Student: How does a helical minibinder grip a site that mixes two tryptophans, scattered charges and a proline-rich loop? The target is molybdopterin synthase catalytic subunit 1 from Actinomycetes.

Target sequence: MTSDDPIRLLALRETPLSVDEVHRAVADDAAGGTVLFVGSVRDHDGPTVEGADRAAVTSLEYSAHPTAEAELRRVAADVVAEFPGCALAATHRLGRLAVGDLAVVVAVSAAHRGEAFAASRRLIDDLKRRVPIWKHQRFADGSEEWVGAGVGCSAPTAPVA

Starting binder: SRPLTRKEYFYKLMDTRILISKIMFKILDEVPKEKKEIRRLLREIEKLKRQVKKTEREAKKAGKLTRLMKSFVKHQMKEGRQLQRYLEALLKQ

Tutor: It has to cover rings while accommodating the polar groups beside them. The structures and binding outcomes here are all predictions, with no measurements behind them. At the start, binder helices 1 and 3 both meet target W134 and the loop around target P156, and helix 3 also covers target W146. Each variant makes swaps in the parent, the best binder so far.

Student: What does K78R/Q82K do? In helix 3, K78 has no lasting target contact, and Q82 rests on target A155.

Tutor: Computed binding goes up, and this becomes the parent. R78 still finds no steady partner, K82 stays on target A155, and binder F10 gains contact with target W146. These contacts don't reveal which swap helps, or why.

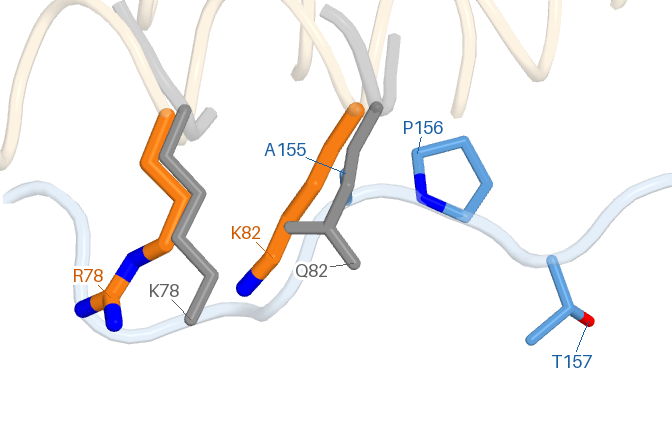
K78R/Q82K near target A155, P156 and T157, with old side chains gray, new ones orange and target residues blue. The close-ups each come from a single predicted structure, whose polar contacts are dashed; the text goes by what most predictions agree on, which may be fewer bonds.

Student: Binder F72, in helix 3, lies against both target W134 and W146. What about F72L?

Tutor: It is predicted to destabilize the complex greatly. Leucine keeps target W146 but loses W134, and binder S71 loses its hydrogen bond to target E144. The phenyl ring probably spans the two tryptophans in a way the smaller leucine cannot.

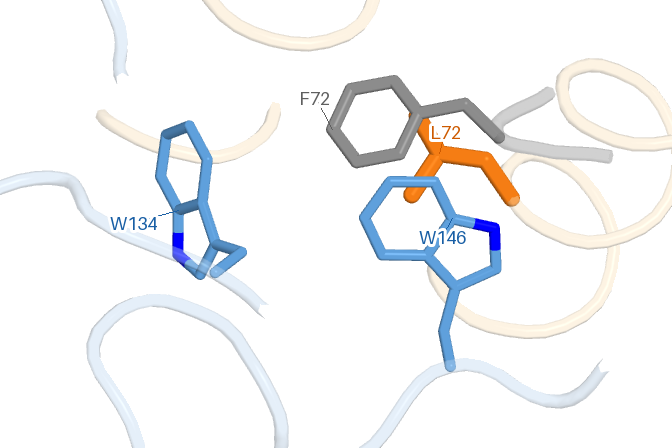
F72L beside target W134 and W146.

Student: And K82V, replacing the lysine on target A155?

Tutor: Computed binding is about level, so the parent stays. Valine only grazes target A155, and binder M24 loses target C153. Close contact from lysine appears dispensable here.

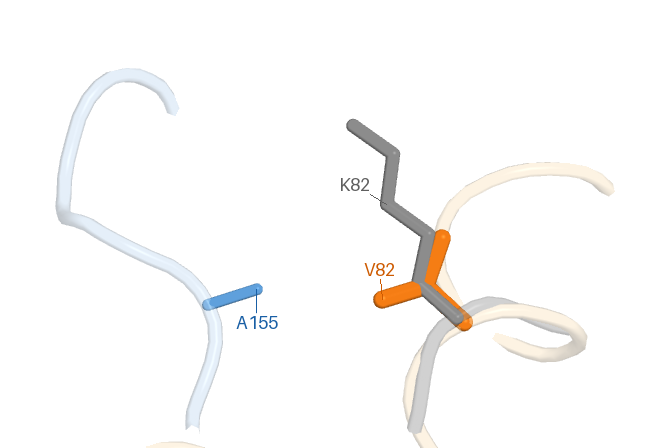
K82V beside target A155.

Student: Further along helix 3, Y86 covers target P156 through P159. How does Y86F fare?

Tutor: Predicted binding is essentially unchanged, and tyrosine is retained. Phenylalanine loses target T157 but keeps P156, A158 and P159. Aromatic rings sit well on prolines, so the ring probably matters more than the hydroxyl.

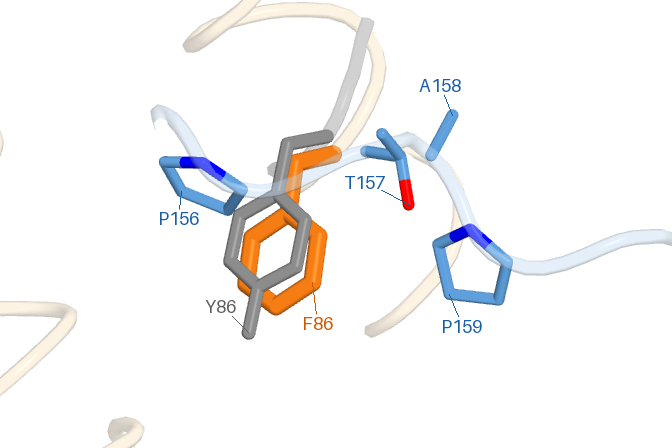
Y86F with target P156, T157, A158 and P159.

Student: In the parent, nearby L83 touches target A155. What happens with L83K?

Tutor: That variant is a poorer predicted binder. The new lysine makes no lasting target contact, while binder K82 loses target A155 and binder M24 loses target C153. A nonpolar side chain here may help seat the whole loop.

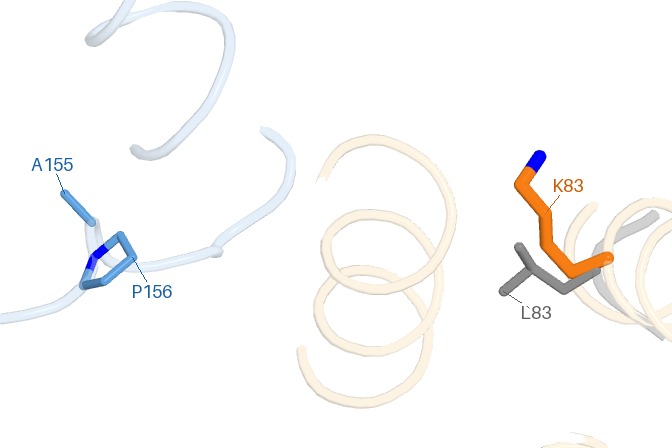
L83K near target A155 and P156.

Student: Over in helix 1, R17 lies against target W134. What does R17Y give?

Tutor: Computed binding goes down sharply. Tyrosine leaves target W134 and merely brushes target A149. Arginine's long chain and flat, cationic tip suit a tryptophan face, and the stiffer tyrosine presumably cannot take up the same position.

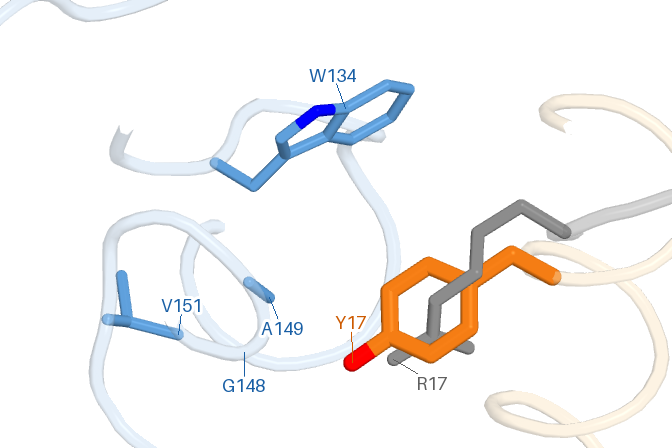
R17Y with target W134, G148, A149 and V151.

Student: How about S21M/M24Y in the same helix? S21 has no steady partner, and M24 touches target C153.

Tutor: The pair is predicted to destabilize the complex. M21 reaches target A149 and G150, while Y24 covers target C153 through P156 and hydrogen-bonds to the backbone of target S154. However, binder F10 loses target W146, and binder F25 loses target C153. The added bulk may cost more elsewhere than it gains locally, though neither swap can be singled out.

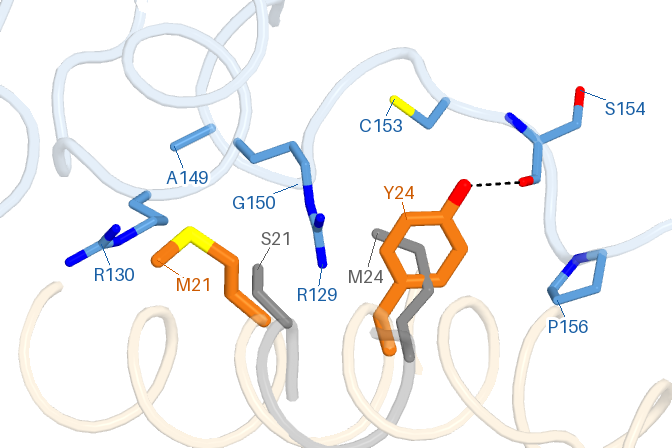
S21M/M24Y among target residues including A149, G150, C153, S154 and P156.

Student: What about F25Y/H75F? F25 in helix 1 touches target R129 and C153, and H75 in helix 3 touches target W146.

Tutor: This is a better predicted binder, and both swaps carry forward. Y25 keeps target R129 but not C153, F75 stays on target W146, and binder S71 now nestles against that tryptophan too. Phenylalanine may offer the indole a more hydrophobic neighbor, and tyrosine may suit the polar setting of the arginine, but their contributions aren't separated.

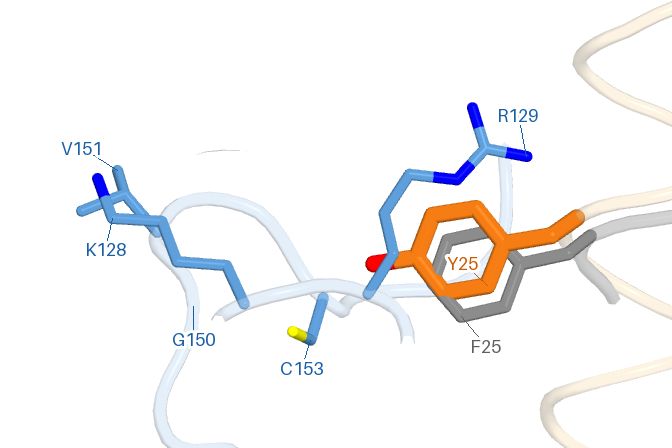
The F25Y swap with target K128, R129, G150, V151 and C153.

Student: In this parent, L28 of helix 1 rests on target P156. What follows from L28K?

Tutor: Computed binding hardly moves, so leucine stays. Lysine gives up the proline and just skims target S154, which suggests that the leucine contact contributes little.

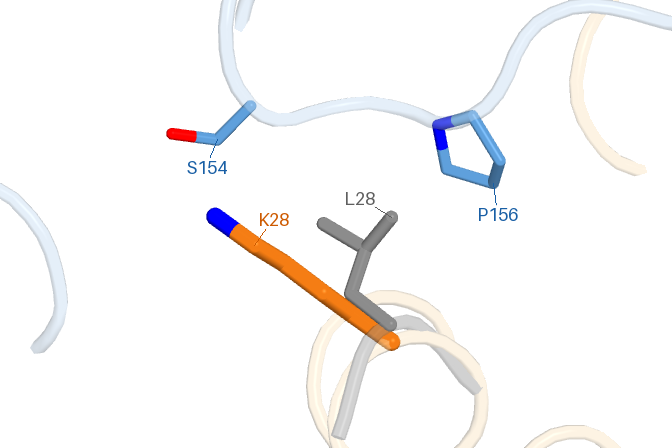
L28K near target S154 and P156.

Student: And Y25W/E79R? Y25 sits on target R129, while E79 in helix 3 touches target S154 and hydrogen-bonds to the backbone of target A155.

Tutor: Together they are predicted to destabilize the complex severely. W25 keeps target R129 and adds G152, but R79 loses the hydrogen bond and scarcely reaches target A155. Binder R67 gains a salt bridge to target E144, without rescuing the variant. Arginine cannot replace glutamate as a hydrogen-bond acceptor, which is one plausible cause; tryptophan's bulk is another.

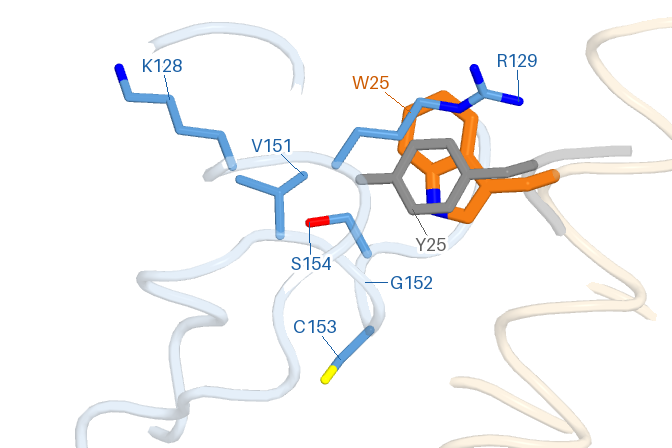
The Y25W swap with target K128, R129 and V151 through S154.

Student: Binder S71, in helix 3, hydrogen-bonds to target E144 and W146 and sits against the latter. What does S71Y do?

Tutor: Computed binding goes down. Tyrosine touches target E144 but makes neither hydrogen bond. Gains elsewhere, including a salt bridge from binder R67 to target E144, don't compensate. Serine probably holds its hydroxyl at a distance that tyrosine overshoots.

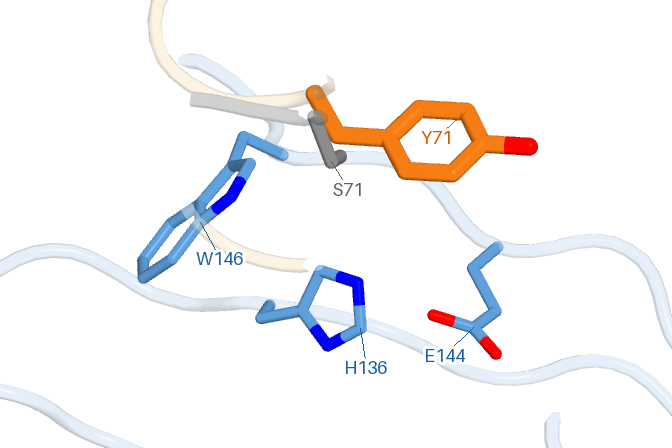
S71Y beside target H136, E144 and W146.

Student: What if Y25R replaces the ring lying on target R129?

Tutor: The result is a poorer predicted binder. R25 puts a positive charge close to target R129, and binder D29 loses its salt bridge to that same residue. Repulsion is the likely reason.

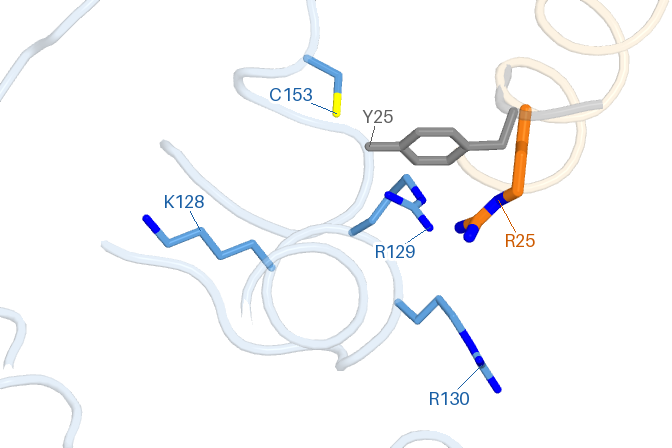
Y25R with target K128, R129, R130 and C153.

Student: I18 in helix 1 contacts target H65, P132 and W134. How does I18F turn out?

Tutor: Computed binding falls steeply. Phenylalanine keeps target H65 and P132 and reaches target E71, but loses W134. The compact, branched isoleucine seems to fit a space that the longer ring cannot.

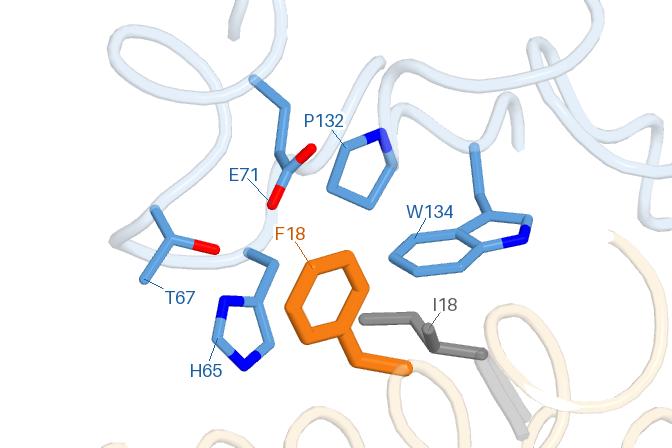
I18F with target H65, T67, E71, P132 and W134.

Student: F75H/K82Q restores two starting residues. F75 lies on target W146, and K82 now only brushes target S154, A155 and P156. What happens?

Tutor: This is a much poorer predicted binder. H75 still touches target W146, and Q82 even hydrogen-bonds to the backbone of target A155 and P156. Meanwhile binder S71 loses its bond to target E144, and binder F10 leaves target S63. Less hydrophobic cover on the tryptophan could be responsible, but the double swap leaves that open.

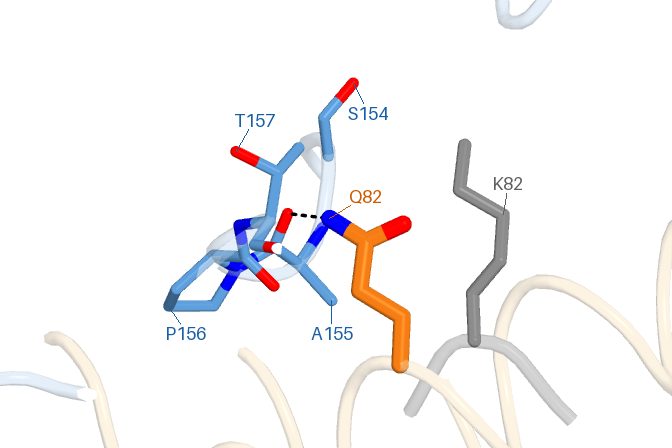
The K82Q swap beside target S154, A155, P156 and T157.

Student: Binder S21 still has no steady target contact. What about S21E?

Tutor: It is predicted to stabilize the complex, and the variant becomes the parent. Glutamate lies against target W134 and hydrogen-bonds to it, although binder S71 sits less closely on target W146. The carboxylate probably accepts a bond from the indole NH, satisfying the polar edge of a largely nonpolar ring system.

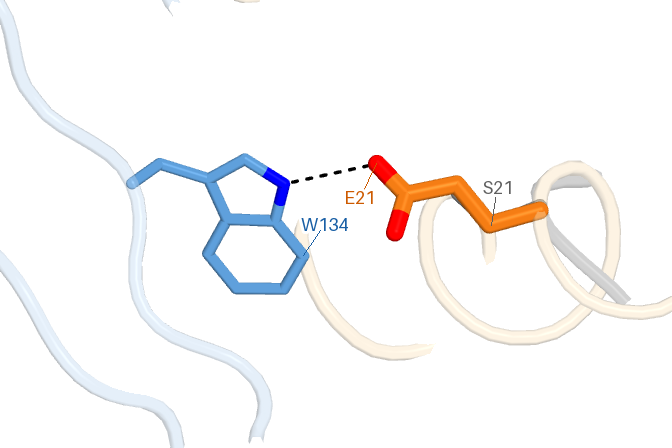
S21E beside target W134.

Student: And D15S/F72V? D15 in helix 1 hydrogen-bonds to target H65, and F72 spans target W134 and W146.

Tutor: Computed binding goes down a long way. S15 preserves the hydrogen bond, but V72 keeps only target W146, and binder F10 and M14 both lose target S63. The resemblance to F72L points to the missing ring, though D15S may contribute.

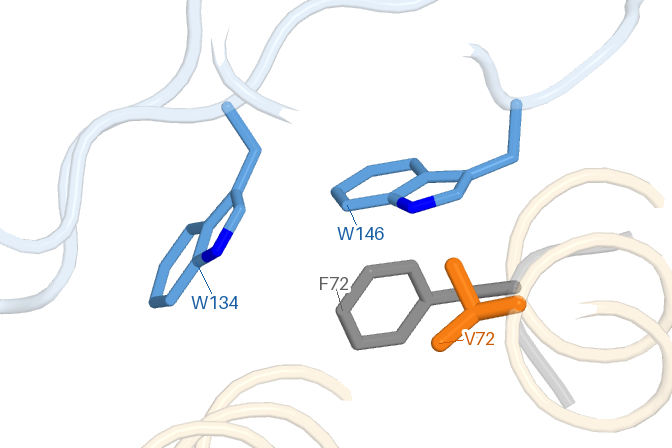
The F72V swap beside target W134 and W146.

Student: Which design comes out best overall?

Tutor: The one carrying S21E/F25Y/H75F/K78R/Q82K. It is a far better predicted binder than the start, and its interface is modelled with confidence.

Final binder: SRPLTRKEYFYKLMDTRILIEKIMYKILDEVPKEKKEIRRLLREIEKLKRQVKKTEREAKKAGKLTRLMKSFVKFQMREGRKLQRYLEALLKQ

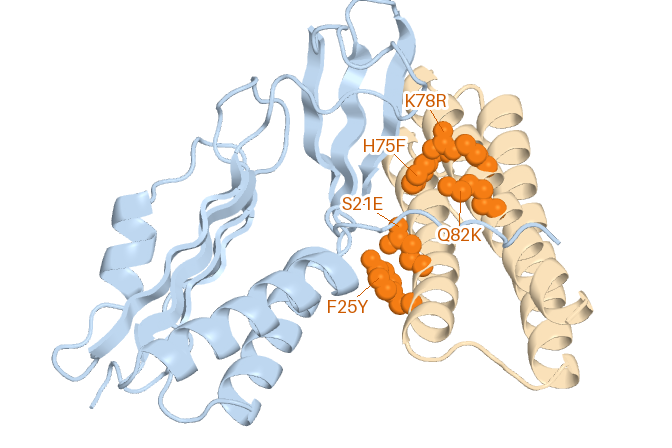
The whole final complex, with the target pale blue, the binder pale orange and side chains that differ from the start as orange spheres.

Student: So what does this target want from a binder?

Tutor: Above all, the predictions favor surrounding its two tryptophans. Target W134 takes binder R17, the branched I18 and a hydrogen-bonding E21, with the F72 ring bridging to target W146. Every variant that takes position 17, 18 or 72 off target W134 is a far poorer predicted binder. Beside target W146, the predictions favor a small, polar S71 and probably F75, which is only ever changed alongside another residue.

Near target R129, they favor a neutral ring at binder position 25, with the D29 salt bridge intact. Along the target loop, they favor nonpolar L83 and, less certainly, E79 as an acceptor. Binder position 86 takes either tyrosine or phenylalanine, and positions 28 and 82 show some tolerance.

They disfavor positive charge at binder positions 25 and 83, a bulky ring at 18 or 71, and a smaller aliphatic side chain at 72. They also caution against judging a swap by its new contacts alone, since several variants gain hydrogen bonds or salt bridges while computed binding falls.